# Side-chain replacements in a minibinder for 6-carboxytetrahydropterin synthase

The starting design was a 74-residue helical minibinder modelled against 6-carboxytetrahydropterin synthase from Thermoprotei. All structures and effects on binding were computed, and none was measured experimentally.

Target sequence: MVGTIYRVCVSDVFSAAHSIRSHGGVGRYLHGHDFRVRVCASRAGLGSGNIAVDMKLLEELLKEVTGGLDHRYLNEVLGVEDLSTEYLATHILSELSARLPEVSLVEVCTTEGRYCVEVER

Starting design: RKLYDHYLLEEYQHMSRSGLRMLKKEFKRQLKEDPDDKELKHQYKILRRFMRARYGEDEDDDDDDLDFDDDFDF

Modelled complex:
């Protein structure tokens, strides 16, 4: 029987521009944020060295993904008209979980942490 | 409505200088592609005013390819 679930998290920050072109209000205009991203990988039990998830590997993968987004207009980078924070979080989760299947949670925040979206699989 | 301007100004207060410079460049890029977008021009003017107030005249040095002869106040 599995006793303990470990959730190992790392974070990063990047700046980018976006719009939600279908928005009926302020979201349709071009604007930008310093996005805070937290990603978590989950695993039952500990492995070699009493480690559940290699934090350095997880951080390196996150920085690769955010590095491709940083200082960019995300609508064009991701090819969507409606670049919501939910879509961004889902994109990051999809990219990371394809590389490390234990990745199961992404949180993206704007406005110094005031507004956050959390996506879990 | 002018509530959009207030919302955008509040968001700018929470961005880093590097992030604001990136956003300024993206406004310029989009205005080159659609020079007649009045709403985009308005929002760009507000961003420029915010950056000048917070960082000084140096933030305007990158705006050499755009012509804003419209009804901007100075």

The binder's first helix ran from target V26 and Y29 to target T111, E112 and R114, and the following loop met target G32, H33 and D34. The second helix lay across target L30, H71 and Y73 and reached E76, while the third touched target Y29 and L30. Each design was compared with the parent sequence, the best one found up to that point.

## 1. Positions 7 and 26

The first design changed Y to K at position 7 and E to P at position 26. Binder Y7, in the first helix, had rested on target V26, and E26, in the second, on target L30 and Y73. With these replacements, predicted affinity fell sharply.

K7 still met target V26, but P26 traded target Y73 for A17, and binder S18 lost its hydrogen bond to target H71. Proline may have distorted the helix, although losing the ring at position 7 could also have mattered.

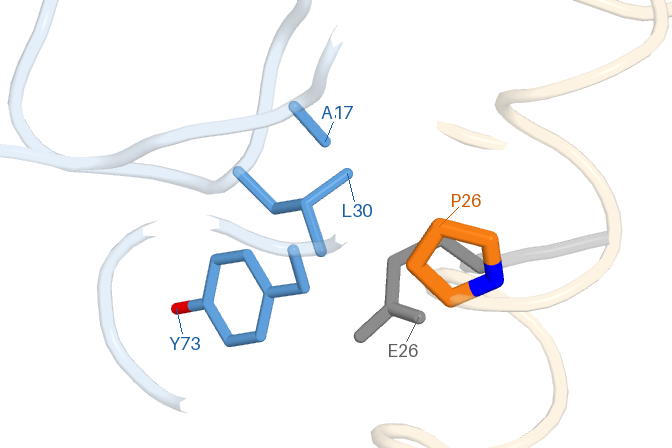
E to P at position 26 beside target A17, L30 and Y73, with the old side chain gray, the new one orange and target residues blue. The close-ups each come from a single predicted structure, whose polar contacts are dashed; only those that persist from model to model count as bonds in the text.

## 2. Positions 8 and 26

This design combined L to I at position 8 with E to H at position 26. L8 had grazed target H31, and E26 had lain against target L30 and Y73. If tested, it would be expected to come out level with the parent sequence, which was retained.

I8 only brushed target V26 and H31. H26 left target L30 for A17, R72 and Y73 and hydrogen-bonded to the target backbone at H71 and Y73, perhaps just offsetting what was lost.

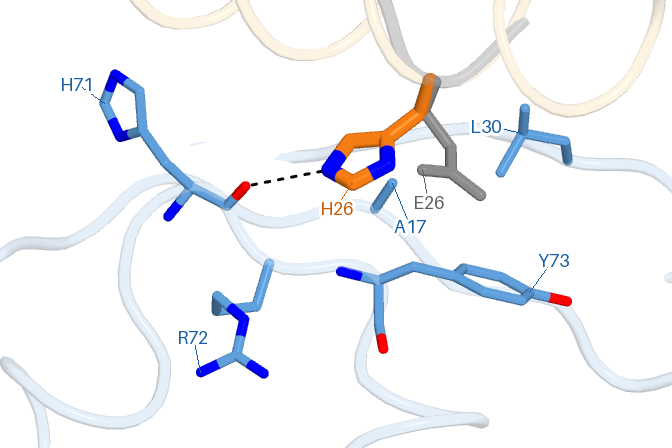
E to H at position 26 with target A17, L30, H71, R72 and Y73.

## 3. Positions 4 and 58

The replacements were Y to F at position 4, which sat against target V26 and Y29, and D to G at position 58, a loop site without lasting target contact. The modelled interface was plausibly as stable as before, and neither was kept.

F4 touched the same residues, suggesting that the tyrosine hydroxyl was dispensable.

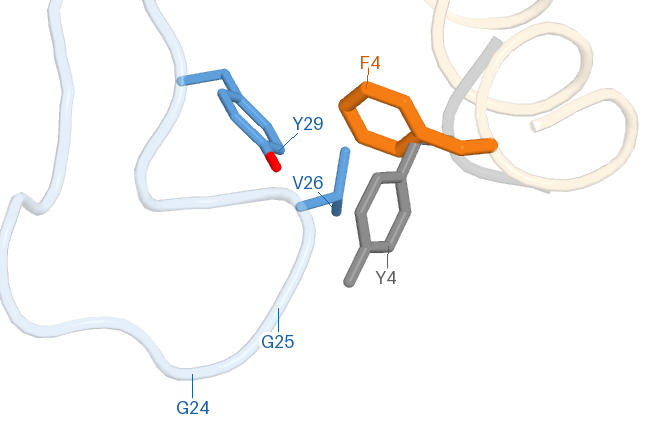
Y to F at position 4 near target G24, G25, V26 and Y29.

## 4. Positions 8 and 11

The first helix received L to F at position 8 and E to Q at position 11. L8 had scarcely reached target H31, while E11 had hydrogen-bonded to target H33 and T111. Predicted binding improved, and this design became the parent sequence.

F8 settled against target V26, Y29 and H31, and Q11 kept the bond to target T111. The ring probably filled space that leucine had left open, but removing the charge at position 11 may also have helped.

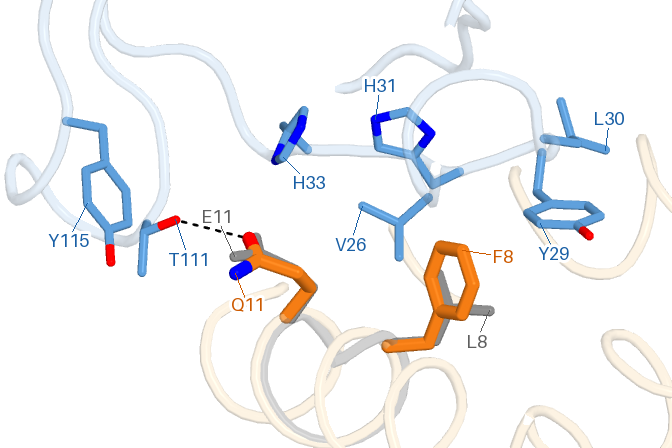
L to F at position 8 and E to Q at position 11 with target V26, Y29, H31, H33 and T111.

## 5. Positions 8 and 26

Next came F to D at position 8 and E to D at position 26. F8 had covered target V26, Y29 and H31, and E26 had met target L30 and Y73 near the similarly charged E76. Computed affinity dropped steeply, and the design was set aside.

The binder could not be placed reliably, so its new contacts were unknown. Aspartate is short, charged and poor at forming helices, and may have suited neither largely nonpolar patch.

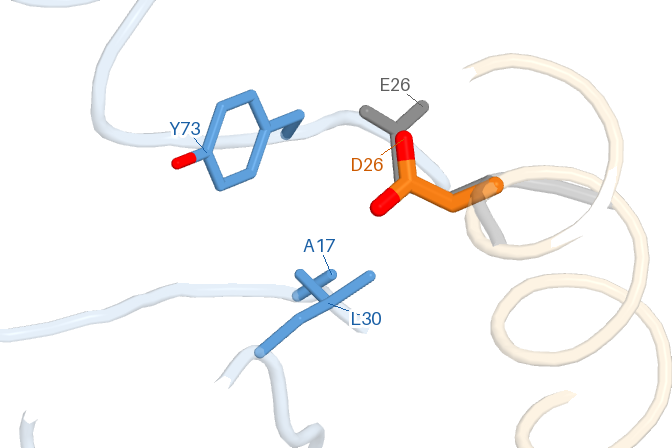
E to D at position 26, overlaid on the parent sequence's pose, with target A17, L30 and Y73.

## 6. Positions 3 and 43

This design carried L to E at position 3, in the opening loop, and Q to H at position 43, in the third helix. Neither original residue had touched the target consistently. The design was predicted to come out ahead of the parent sequence and replaced it.

E3 made no lasting contact, whereas H43 lay against target Y29. Contact between these rings offered a plausible explanation, although the replacements were not examined separately.

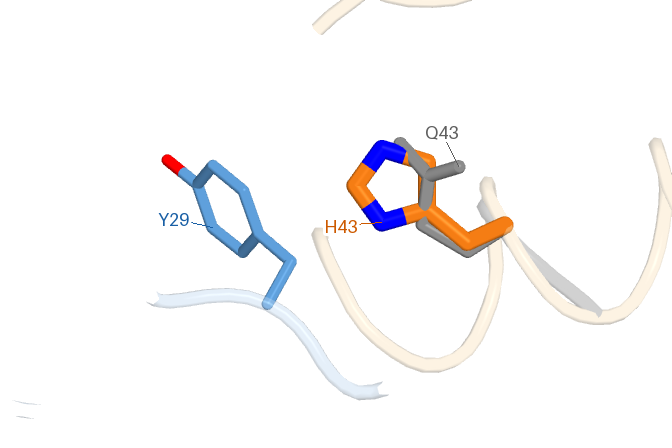
Q to H at position 43 beside target Y29.

## 7. Positions 4 and 7

The replacements were Y to F at position 4 and Y to W at position 7. Y4 had contacted target G25, V26 and Y29, and Y7 target V26. The predicted interface was about as stable as before, so the parent sequence stood.

F4 preserved its contacts, and W7 also reached target H31. Both sites appeared to accept another aromatic ring without gaining from it.

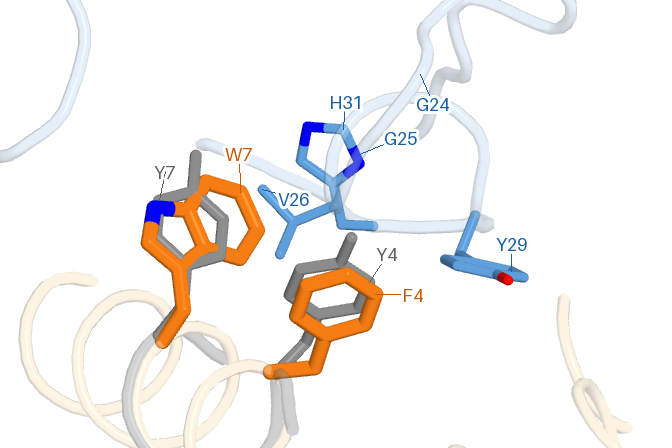
Y to F at position 4 and Y to W at position 7 with target G25, V26, Y29 and H31.

## 8. Positions 23 and 26

The second helix received L to Y at position 23 and E to Y at position 26. L23 had sat on target H31 and G32, and E26 on target L30 and Y73. Modelled binding weakened, and both replacements were dropped.

Y23 hydrogen-bonded to the backbone of target L30, and Y26 met target R72 and Y73. Although binder Q11 gained contacts, binder F8, L40 and H43 lost target H31, L30 and Y29, respectively. The added bulk may have shifted the neighbouring helices.

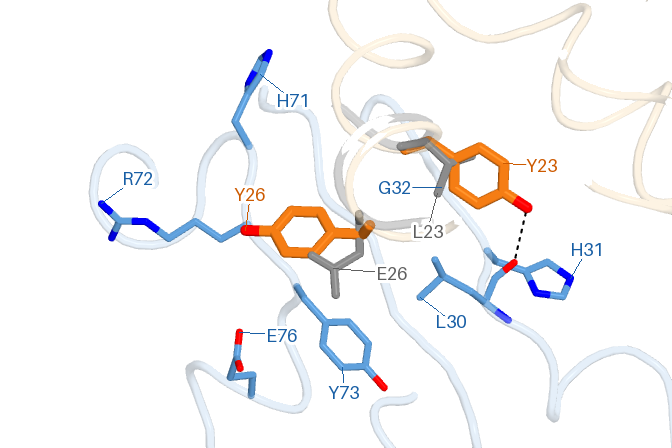
L to Y at position 23 and E to Y at position 26 with target L30, H31, G32, R72 and Y73.

## 9. Positions 7 and 14

Y to W at position 7, beside target V26, was paired with H to R at position 14. H14, in the first helix, had touched target T111 and E112 and hydrogen-bonded to E112 and R114. Predicted affinity stayed where it was, as did the parent sequence.

W7 again reached target H31. R14 remained against target T111 and E112, but lost the hydrogen bonds and put a positive charge near target R114. Those bonds therefore seemed inessential.

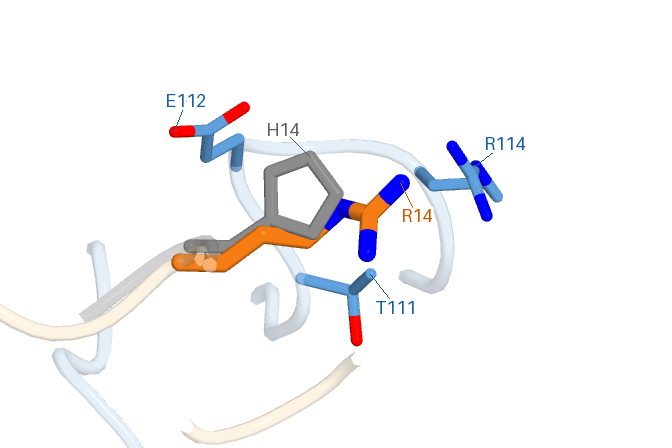
H to R at position 14 with target T111, E112 and R114.

## 10. Positions 10 and 27

This design changed E to S at position 10 and F to W at position 27. E10, in the first helix, had formed a salt bridge with target R114, and F27, in the second, had leaned on target L30. The design would be expected to trail the parent sequence in a test and was not kept.

S10 lost touch with the target. W27 still met target L30, but binder L40 lost that contact and binder L23 moved from target H31 to L30. The missing salt bridge, crowding by tryptophan or both could have been responsible.

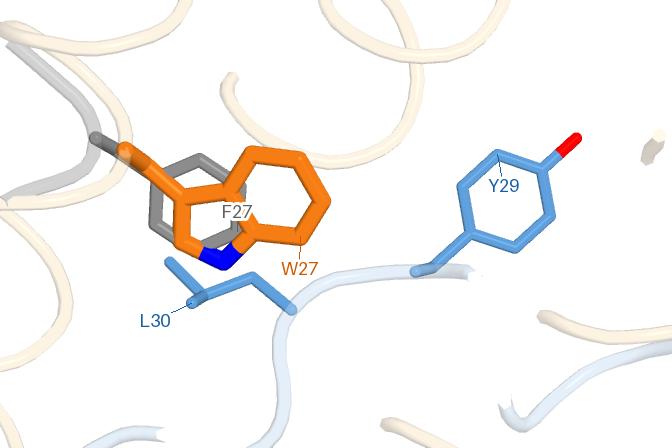
F to W at position 27 near target Y29 and L30.

## 11. Positions 4 and 39

Y to F at position 4 was combined with E to D at position 39, in the third helix. Both original residues had bordered target Y29. The computed interface was plausibly just as stable, and the parent sequence remained.

F4 and D39 kept the earlier contacts, suggesting that a shorter side chain sufficed at position 39.

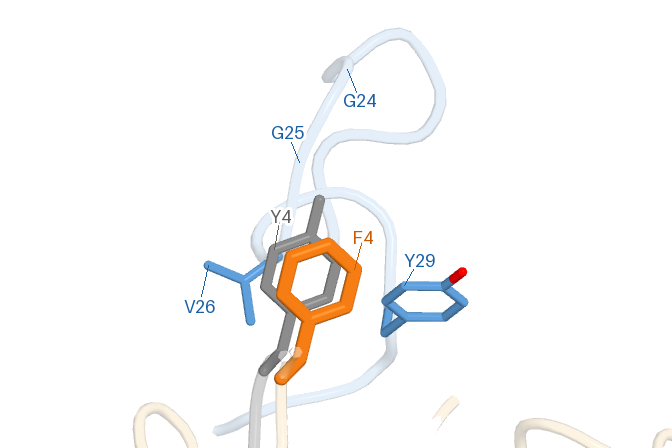
Y to F at position 4 with target G24, G25, V26 and Y29.

## 12. Positions 14 and 18

The replacements were H to F at position 14 and S to N at position 18. H14 had hydrogen-bonded to target E112 and R114, and S18, in the second helix, to target H71. Predicted binding held steady, and neither was adopted.

F14 lay along target T111, E112 and R114, while N18 only skimmed target H71. Contact from the ring may have compensated for the lost hydrogen bonds, or they may have contributed little.

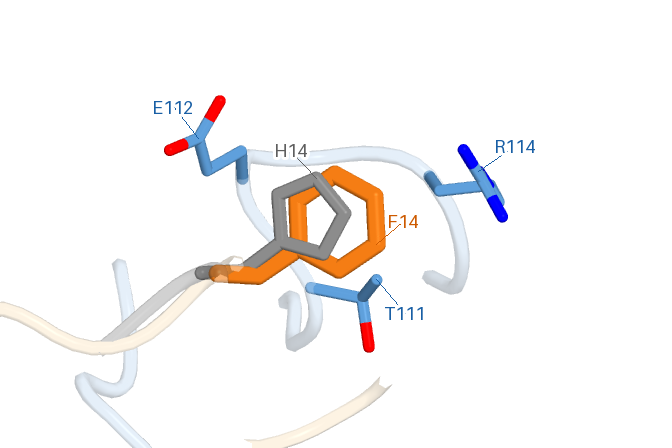
H to F at position 14 with target T111, E112 and R114.

## 13. Positions 7 and 30

This design carried Y to V at position 7 and Q to Y at position 30. Y7 had rested on target V26, and Q30, in the second helix, had lightly touched target L30 and Y73. Predicted affinity fell greatly, and the design was discarded.

V7 still met target V26 and Y30 engaged target Y73, but binder E26 lost target L30. These modest changes did not explain the size of the drop. As in design 1, losing the ring at position 7 was a possible cause.

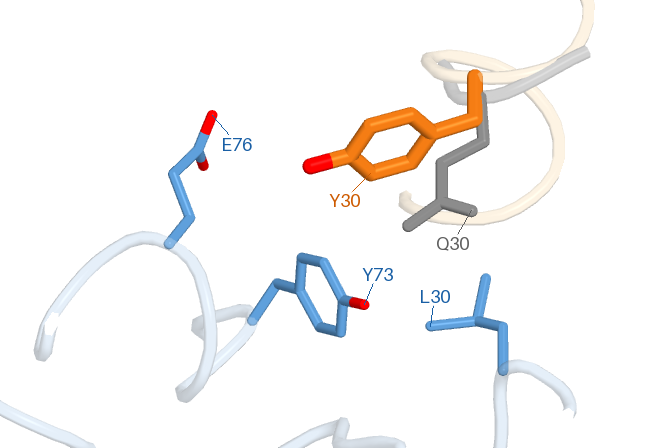
Q to Y at position 30 near target L30, Y73 and E76.

## 14. Positions 11 and 14

Q to Y at position 11 accompanied H to R at position 14. In the parent sequence, Q11 had hydrogen-bonded to target H33, and H14 to target E112 and R114. The design was expected to come out even with the parent sequence, which was kept.

Y11 lay against target H31 and H33, and R14 against target T111 and E112, near the positive R114. Surface contact may have substituted for hydrogen bonding.

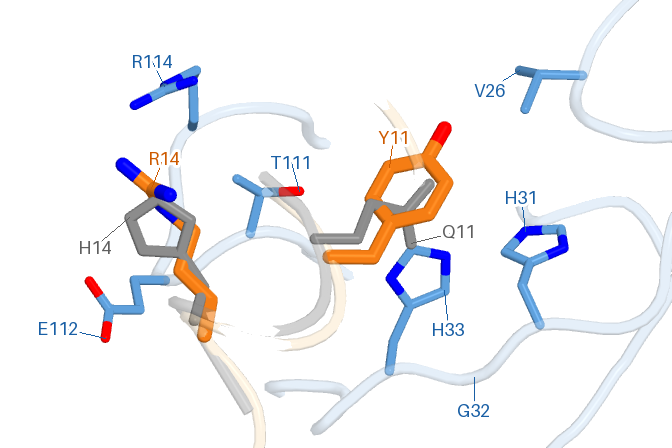
Q to Y at position 11 and H to R at position 14 with target H31, H33, T111, E112 and R114.

## 15. Positions 11 and 19

The replacements were Q to N at position 11 and G to T at position 19. Q11 had bonded to target H33, while G19, in the second helix, had hardly reached target S15 and D34. The modelled interface appeared no more or less stable, and neither was carried forward.

N11 hydrogen-bonded to the backbone of target G32, and T19 to target S15 and D34. However, binder F8 lost target H31 and binder M15 lost target H33, possibly cancelling the gain.

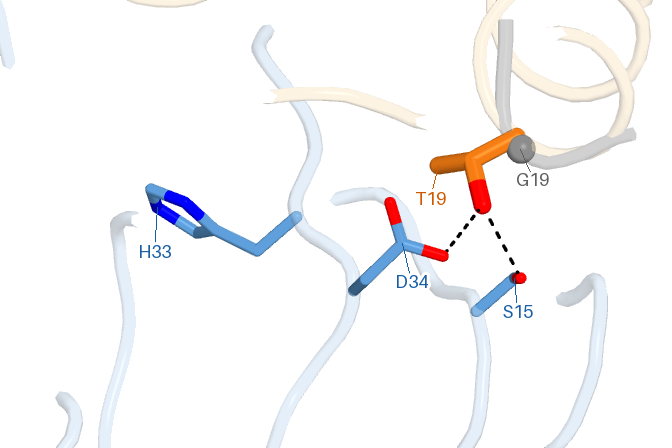
G to T at position 19 with target S15, H33 and D34.

## 16. Positions 29 and 39

This design changed R to Y at position 29 and E to I at position 39. R29, in the second helix, had formed a salt bridge with target E76, and E39 had touched target Y29. Computed binding was essentially unchanged, and the parent sequence stood.

The new tyrosine made no persistent contact, while I39 stayed on target Y29. The salt bridge may have been worth little, unless isoleucine made up for it.

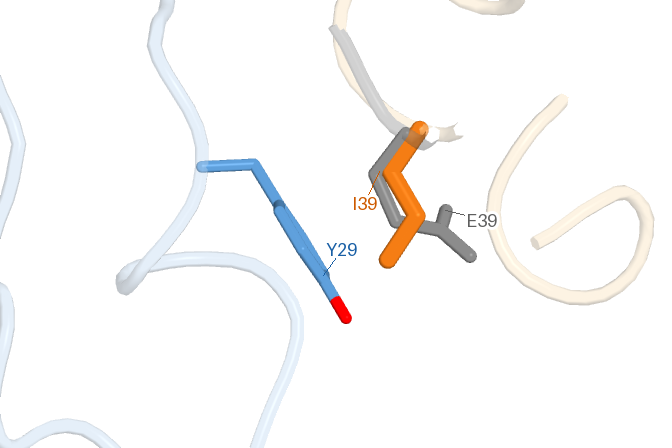
E to I at position 39 beside target Y29.

## 17. Positions 11 and 14

Q to N at position 11 was paired with H to K at position 14. Q11 had hydrogen-bonded to target H33, and H14 to target E112 and R114. Predicted affinity remained about the same, and neither replacement was kept.

N11 bonded to target H33 and the G32 backbone. K14 touched target T111 and E112, close to the similarly charged R114. Both positions again appeared tolerant.

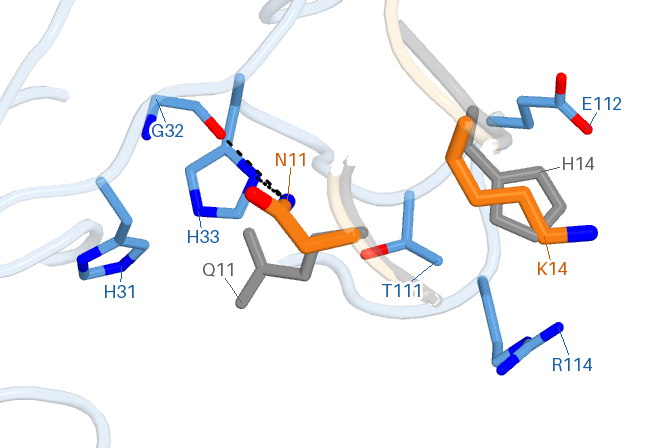
Q to N at position 11 and H to K at position 14 with target G32, H33, T111, E112 and R114.

## The resulting design and the target's preferences

Design 6 was the best overall, with a confidently modelled interface and better predicted binding than the start. It carried L to E at position 3, L to F at position 8, E to Q at position 11 and Q to H at position 43.

Final sequence: RKEYDHYFLEQYQHMSRSGLRMLKKEFKRQLKEDPDDKELKHHYKILRRFMRARYGEDEDDDDDDLDFDDDFDF

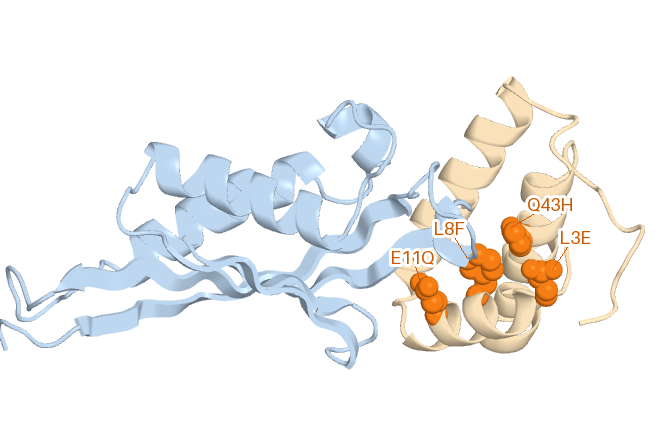
The final complex, with the target pale blue, the binder pale orange and side chains that differ from the start as orange spheres.

The predictions favored rings around target V26, Y29 and H31: Y or F at binder position 4, Y or W at 7, F at 8 and H at 43. The last two each arrived with another replacement, so their benefit was inferred. The favored design also kept E10 opposite target R114, M15 and S16 along target G32 to D34, and nonpolar M22, L23, F27 and L40 against the target surface around A16 and L30.

Binder position 11 accepted the uncharged Q, N or Y, position 14 accepted H, F, R or K, position 26 accepted E or H, and position 39 accepted E, D or I. Extra hydrogen bonds did not reliably improve predicted binding.

On the evidence of paired replacements, the predictions disfavored removing the ring at position 7, aspartate at 8 or 26, proline at 26, serine at 10, and larger aromatic side chains at 23, 26, 27 or 30, where the second helix faced target L30 and Y73.